Interviewer: The target is a bacterial cupin domain: MSTDEYYFKEGCFIQEWHNAPDDETVSVAHVRVEPRQTTKLHALTATTERYIMLQGRGQVTVGSKSWLVEAGDVVVIPPDQAQAIENLEDQDLVFLAVCTPRFDIENYQELQP

The starting binder is a nanobody: QVQLVETGGGLVQPGGSLRLSCTASGFTFDESTMNWVRQAPGKGLEWLSGILALGGVGYYADSVKGRFTISRDNAKNTLYLQMNSLQPDDTAVYFCAKPDDELSDPYYDDVDFAYWGQGTQVTVSS

Modelled complex:
């Protein structure tokens, strides 16, 4: 097993490619959402997150807006904005999550029960 | 083609409850996020709540969290807003709305939805 991939919330697998205390400027995670699953709705305090779409098609929600994205698209999520991405299809949805500054779990705000 | 029709508004006393409905047609309802927005007299648009397509998970503006509950019935193509503990400040026209699934410029307007219903009036007064 990749000891680097773990199950984060319902339907989302995370592999942290880069997130180190001695580089506070950026983190990169590989994210895989199984068919018909969604990431949990959340926001990151003081952190810009970018999804770099690699495989599949998803419906992304940023704040009150939602739209379809596919491989090659980049989603920019400003700090404190609600975010989720839903895999409405029958194959894995894969993207990189790039946070600036680096992802810190203390900045993670769950927006759904 | 897309049609959204709100019902369920009316006059209610402070502390009361109302349930709004929005009947949808002209798009694949169970694959679209849906939203509630209100406009109080003389004020701008205020986003209240959204609900994800999968799983029906709702999320809320701070102003209504804990008092309002968004839900959907995909078999009836209907979106709901249960409003409890209503106060005079909740007086507004309430709209259901959805984003344009093909629009790819989300960065600038929090309430810039592509499709809107005509709205239903909610009045909270003694």
């Amino acid at each position: 097993m990749s000891t680097d991939e773990y199950y984060f919330k319902e339907g989302c697998f995370i592999q942290e490619w880069h997130n180190a205390p001695d580089d506070e400027t950026v983190s990169v995670a590989h994210v895989r959402v199984e068919p018909r699953q969604t990431t949990k709705l959340h926001a990151l305090t003081a952190t810009t997150e970018r999804y770099i779409m690699l495989q599949g098609r998803g419906q992304v929600t940023v704040g009150s807006k939602s739209w379809l994205v596919e491989a090659g698209d980049v989603v920019v999520i400003p700090p404190d904005q609600a975010q989720a991405i839903e895999n409405l299809e029958d194959q894995d949805l894969v993207f990189l999550a790039v946070c600036t500054p680096r992802f810190d779990i203390e900045n993670y705000q769950e927006l759904q029960p | 083609q897309v049609q959204l029709v709100e019902t369920g508004g009316g006059l209610v006393q402070p502390g009361g409850s109302l349930r709004l409905s929005c009947t949808a047609s002209g798009f694949t309802f169970d694959e679209s996020t849906m939203n509630w927005v209100r406009q109080a007299p003389g004020k701008g648009l205020e986003w209240l709540s959204g609900i994800l397509a999968l799983g029906g998970v709702g999320y809320y503006a701070d102003s209504v969290k804990g008092r309002f509950t968004i839900s959907r019935d995909n078999a009836k193509n209907t979106l709901y807003l249960q409003m409890n503990s209503l106060q005079p400040d909740d007086t507004a026209v309430y709209f259901c709305a959805k984003p344009d699934d093909e629009l790819s410029d989300p960065y600038y307007d929090d309430v810039d939805f592509a499709y809107w219903g005509q709205g239903t009036q909610v009045t909270v007064s003694s």

How does it sit?

Designer: The structures and binding changes here are all computed, not measured. Numbering runs sequentially along each chain, without an antibody scheme. The binder's CDR2 loop lies against target Thr61, Glu86 and their neighbours, while CDR1 meets target Ser66 and CDR3 follows target Ser64 through Trp67.

Interviewer: Binder Asn35 grazes target Ser64, and binder Asp100 has no lasting contact. Would ordering N35Y with D100N give me a better binder?

Designer: No, a worse one is predicted, so the start remains the current lead. The variant has no reliable placement, leaving no contacts to explain the loss.

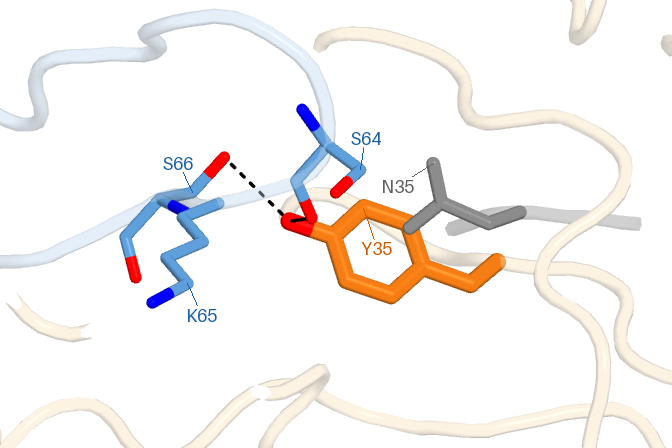
N35Y is shown with target Ser64, Lys65 and Ser66, the old side chain gray, the new one orange and target residues blue. In every panel, a dashed line is a polar contact in that particular model; the text goes by what most predictions agree on, which may be fewer bonds.

Interviewer: Binder Asp101 brushes target Gln59 and Leu68, and binder Phe113 brushes target Ser64. Does D101N with F113M reduce binding?

Designer: Yes, predicted binding falls. The pose is again uncertain, and neither replacement can be singled out.

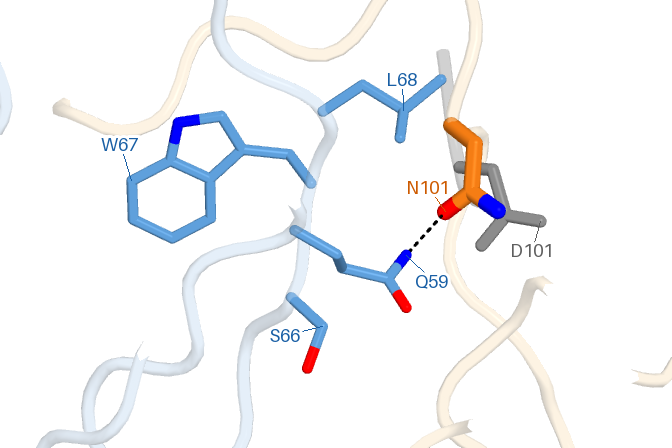
D101N is shown with target Gln59, Ser66, Trp67 and Leu68.

Interviewer: Binder Thr33 rests on target Ser66 and hydrogen-bonds to it. Could T33V cost some grip?

Designer: No, the modelled grip tightens, and this becomes the current lead. Val33 fits against target Gln59 and Ser66. Swapping hydroxyl for methyl removes the hydrogen bond, and binder Asp109 loses its backbone bond to target Lys65, so nonpolar packing seems worth more here.

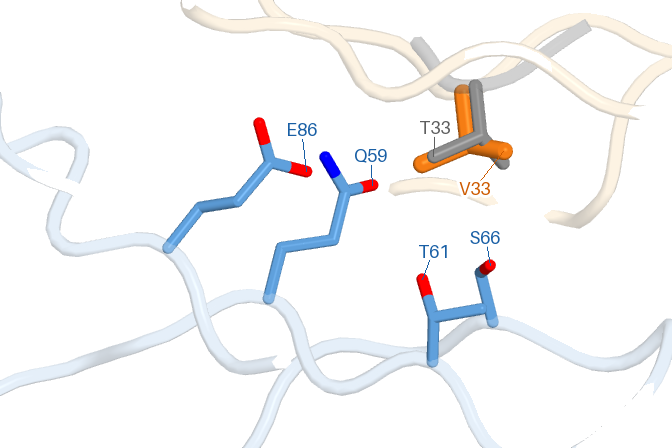
T33V is shown with target Gln59, Thr61, Ser66 and Glu86.

Interviewer: In CDR3, Ser104 skims target Trp67 and Leu68, while binder Tyr108 has no regular partner. Is the variant with S104P and Y108A predicted to bind more strongly?

Designer: Yes, far more strongly in the prediction, and both join the current lead. Pro104 lies against target Lys65 and Trp67, and Ala108 makes a backbone hydrogen bond to that lysine. Binder Asp101 now pairs backbones with target Leu68, and binder Leu103 meets target Trp67 as binder Pro106 leaves it. Proline may stiffen the loop into a shape suiting this strand, though the credit belongs to the pair.

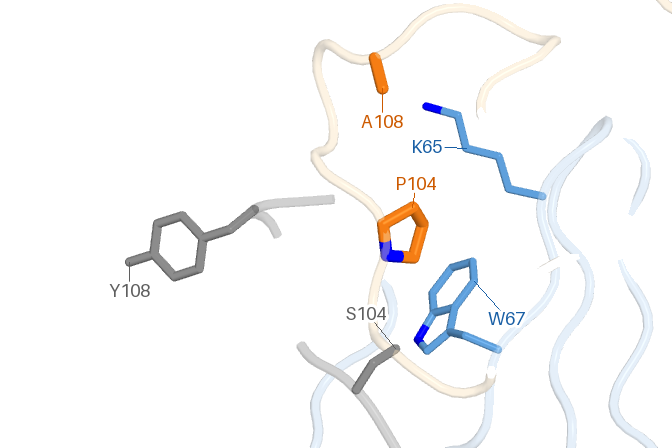
S104P and Y108A are shown with target Lys65 and Trp67, the old binder laid onto the new pose.

Interviewer: In CDR2, Ala53 has a backbone hydrogen bond to target Glu86, and binder Val57 touches target Gln112. Does A53P with V57Y make the association less stable?

Designer: Yes, the computed association is much less stable. Tyr57 adds contacts with target Leu41, Leu111 and Pro113, but binder Pro53 loses the backbone bond, and binder Glu31 loses its salt bridge to target Arg36. Proline's lack of an amide hydrogen is a plausible cause.

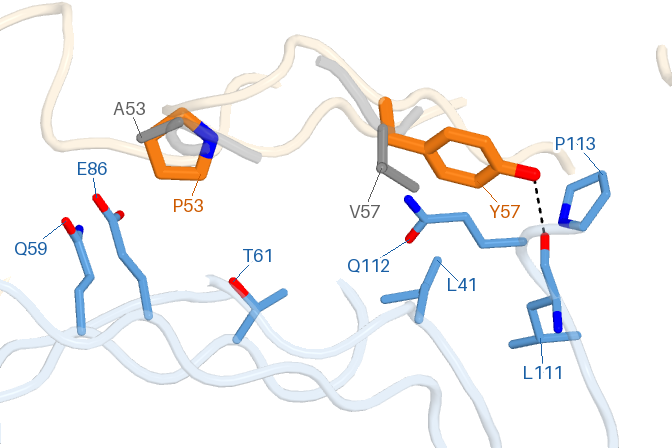
V57Y and A53P are shown with target Leu41, Gln59, Glu86 and Leu111 through Pro113.

Interviewer: Binder Gly55 makes no consistent contact, and binder Asp100 just reaches target Ser66. Can G55S with D100A be regarded as beneficial?

Designer: Yes, a benefit is predicted, and both enter the current lead. Ser55 settles against target Thr38, binder Ala100 grazes target Ser66 and Trp67, and binder Val33 gains a backbone hydrogen bond to target Gln59. Added packing, removal of a charge near the interface, or both could be responsible.

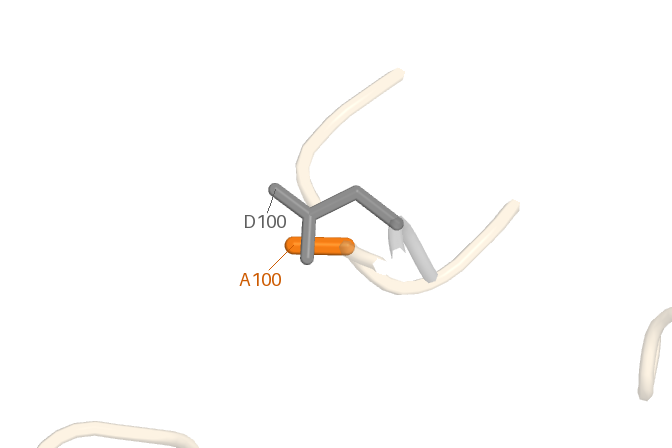
D100A is shown, with no target residue close enough to draw.

Interviewer: Binder Leu103 leans on target Trp67, and binder Asp109 brushes target Lys65. Would ordering L103S with D109E give me a better binder?

Designer: No, an equivalent one is expected, so the current lead stays. Both new residues keep those contacts, suggesting that position 103 does not need leucine's bulk.

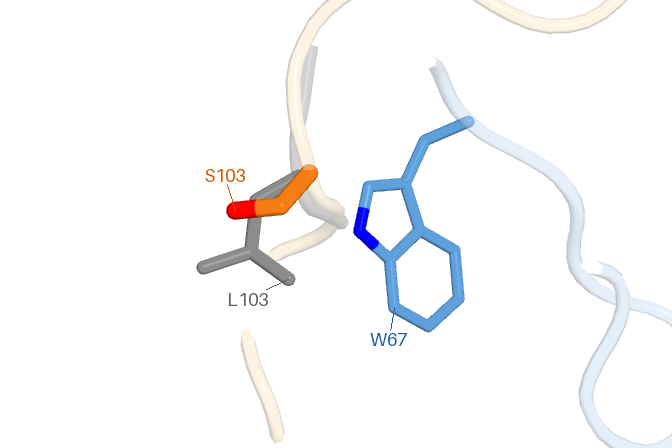
L103S is shown with target Trp67.

Interviewer: Binder Leu52 nestles among target Thr61, Ala84 and Glu86. Does L52K reduce binding?

Designer: Yes, predicted binding drops sharply, with no dependable pose. Despite the nearby glutamate, this spot probably needs nonpolar packing, and burying lysine's charge would be costly.

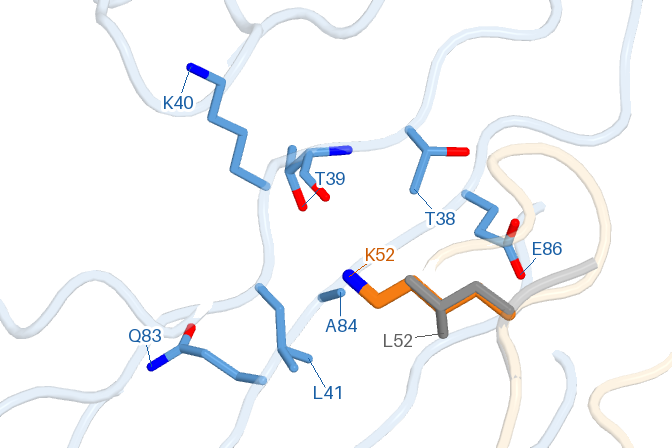
L52K is shown with target Thr38, Leu41, Ala84 and Glu86, the variant laid onto the earlier design's pose.

Interviewer: Take that leucine again, along with binder Asp101, which rests on target Leu68 and pairs with its backbone. Could L52N with D101V cost some grip?

Designer: Yes, the modelled grip loosens greatly, and the placement is uncertain. That fits a need for a hydrophobic residue at 52, although Val101 may contribute.

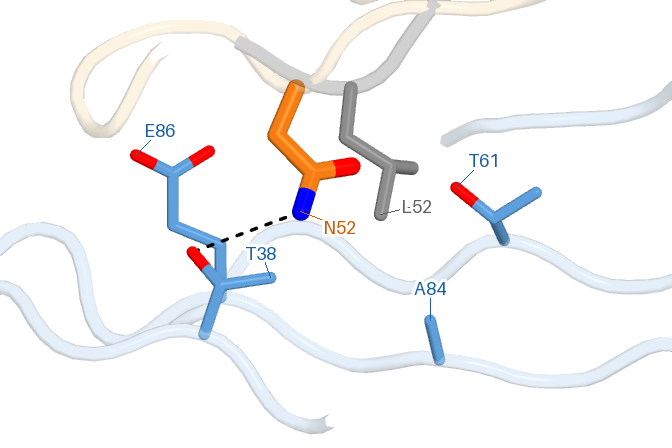
L52N is shown with target Thr38, Thr61, Ala84 and Glu86.

Interviewer: Binder Ala53 bonds to target Glu86, and binder Tyr59 covers target Leu41 and Thr61. Is A53L with Y59R predicted to bind more strongly?

Designer: No, it is predicted to bind far more weakly. Leu53 keeps the backbone bond and reaches target Gln59. Binder Arg59 bonds to the backbone of target Gly63 but leaves Thr61, while binder Leu52 loses target Glu86 and the Glu31 salt bridge goes. Extra bulk at 53 or the missing aromatic ring may unseat CDR2.

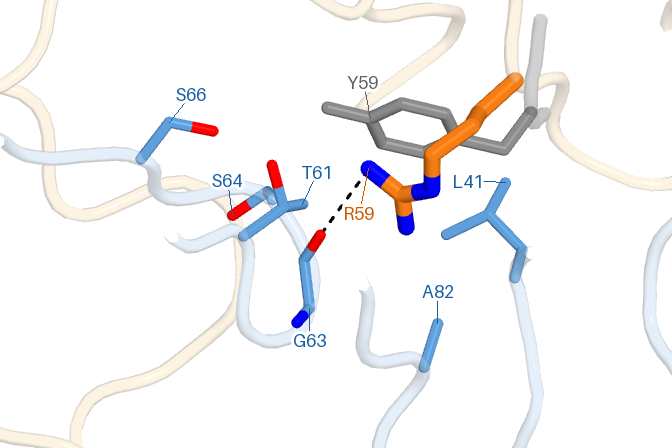
Y59R is shown with target Leu41, Thr61 and Gly63.

Interviewer: Binder Leu54 touches target Arg36, Glu86 and Leu88, while binder Asp101 holds target Leu68. Does L54E with D101G make the association less stable?

Designer: Yes, far less stable in the prediction. Both positions keep their backbone bonds, but their packing against the two target leucines disappears. That loss, and placing an acid beside target Glu86, probably outweigh any attraction to Arg36.

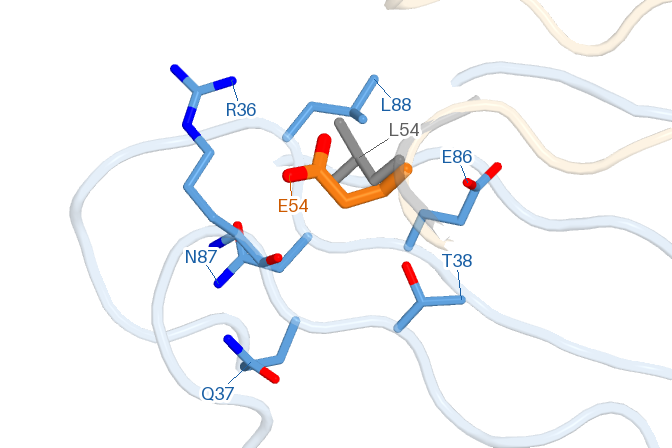
L54E is shown with target Arg36, Glu86 and Leu88.

Interviewer: Binder Val33 sits against target Gln59 and Ser66, and binder Asp105 skims target Lys65. Is V33L with D105E beneficial for engagement?

Designer: No, it is computed to be highly detrimental. Leu33 abandons target Gln59 and lies across Thr61 and Ser64 through Ser66, while binder Glu105 finds no stable partner. Binder Leu52 and Tyr59 lose target Glu86 and Thr61, respectively, so the longer leucine may crowd its neighbours.

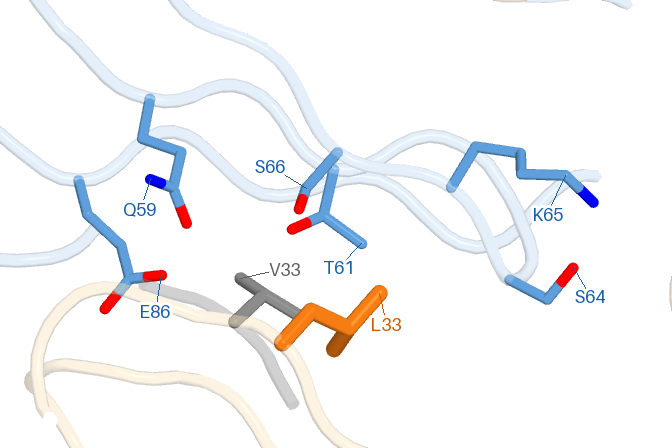
V33L is shown with target Gln59, Thr61 and Ser64 through Ser66.

Interviewer: Binder Ala108 holds target Lys65 through a backbone bond. Would ordering A108W give me a better binder?

Designer: No, predicted binding is equivalent, so alanine stays. Trp108 spreads over target Val62, Lys65 and Trp67, and binder Asp109 now supplies the backbone bond. Bulk here seems tolerated without being useful.

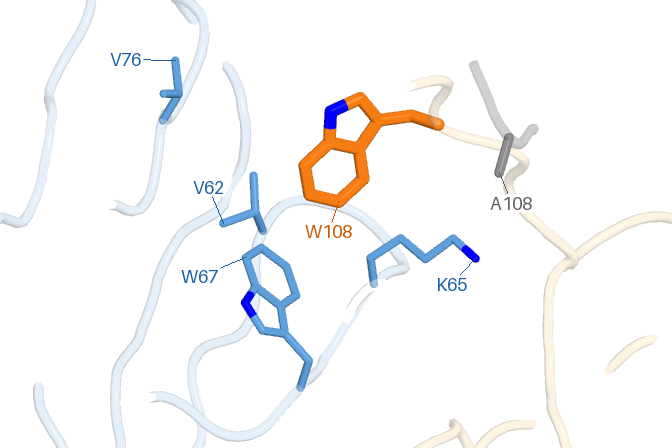
A108W is shown with target Val62, Lys65 and Trp67.

Interviewer: Binder Ser55 meets target Thr38, and binder Phe113 grazes target Ser64. Does S55N with F113Q reduce binding?

Designer: No, modelled binding holds, and the current lead is unchanged. Both contacts persist, and binder Val57 picks up target Leu41. Apparently either polar residue serves at 55, and 113 needs no ring.

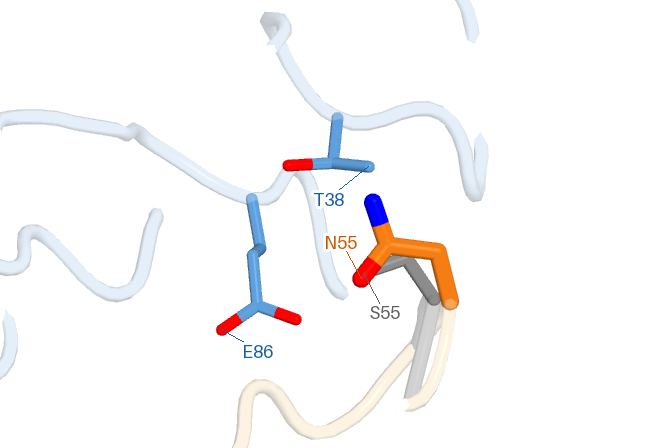
S55N is shown with target Thr38 and Glu86.

Interviewer: With binder Asp101 on target Leu68 and binder Phe113 just reaching target Ser64, could D101S with F113N cost some grip?

Designer: Yes, the predicted grip loosens. Ser101 keeps both bond and packing, but Asn113 has no lasting contact, and binder Ser55 leaves target Thr38. These small shifts do not clearly explain the result.

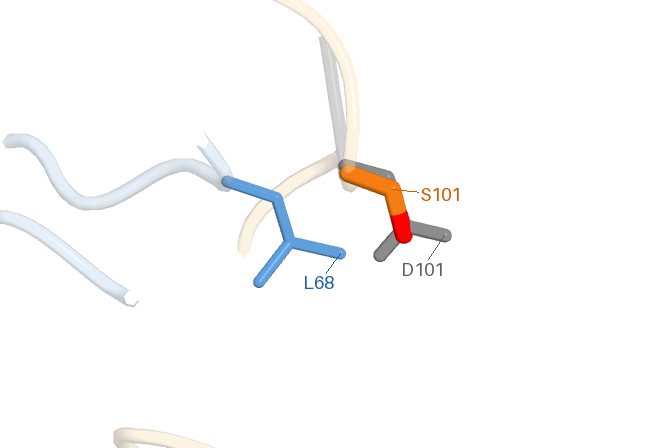
D101S is shown with target Leu68.

Interviewer: Binder Asn35 brushes target Ser64, and binder Pro99 rests on target Ser66. Is N35Y with P99S predicted to bind more strongly?

Designer: No, much weaker binding is expected. Tyr35 and Ser99 form hydrogen bonds to target Ser66 and Gln59, respectively, yet the backbone bonds from binder Val33 and Asp101 vanish. A bulky tyrosine or a looser loop may disturb the fit.

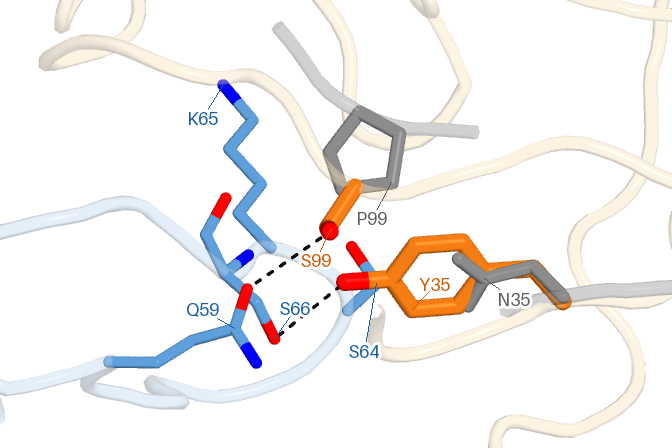
N35Y and P99S are shown with target Gln59 and Ser64 through Ser66.

Interviewer: Binder Ala53 bonds to target Glu86, and binder Pro99 touches target Ser66. Does A53S with P99Q make the association less stable?

Designer: Yes, computed stability declines. Ser53 adds hydrogen bonds to target Gln59 and Glu86, but binder Gln99 shifts to target Lys65, and binder Val33 loses its backbone bond. The new polar contacts may not repay that disruption.

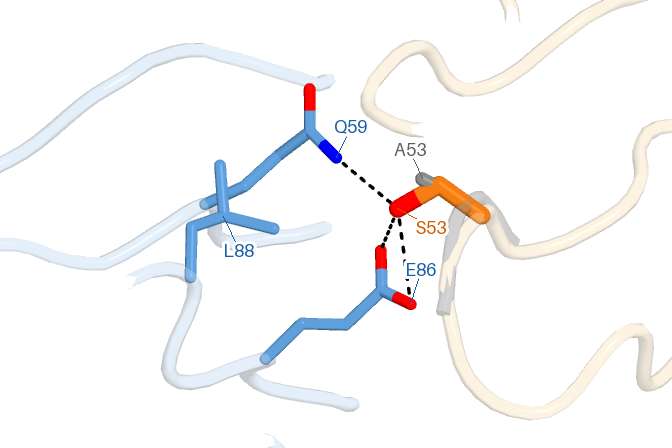
A53S is shown with target Gln59, Glu86 and Leu88.

Interviewer: Which design ranks best overall?

Designer: The one carrying T33V, G55S, D100A, S104P and Y108A. Its interface is confidently modelled, and it is predicted to bind far better than the start: QVQLVETGGGLVQPGGSLRLSCTASGFTFDESVMNWVRQAPGKGLEWLSGILALSGVGYYADSVKGRFTISRDNAKNTLYLQMNSLQPDDTAVYFCAKPADELPDPYADDVDFAYWGQGTQVTVSS

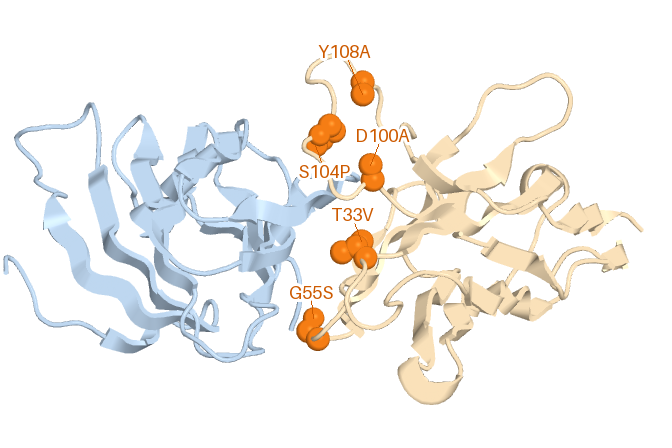
The whole final complex is shown with the target pale blue, the binder pale orange and side chains differing from the start as orange spheres.

Interviewer: What does this target want from a binder?

Designer: The predictions favor snug nonpolar packing, most clearly binder Val33 against target Gln59 and Ser66, and binder Leu52 against target Thr61, Ala84 and Glu86. Paired replacements suggest keeping the binder's small Ala53, hydrophobic Leu54 and aromatic Tyr59, with a modest polar residue at 55 and the Glu31 salt bridge to target Arg36 intact.

In CDR3, they favor Pro99, Ala100, Asp101 and Pro104 in a loop making backbone bonds to target Ser64, Lys65 and Leu68. Binder positions 103, 108 and 109 appear more forgiving. The predictions argue against charged or polar residues at 52 and, less certainly, an acid at 54 or extra bulk at 33, 35 and 53. New contacts seem to offer little when they displace existing backbone bonds and packing.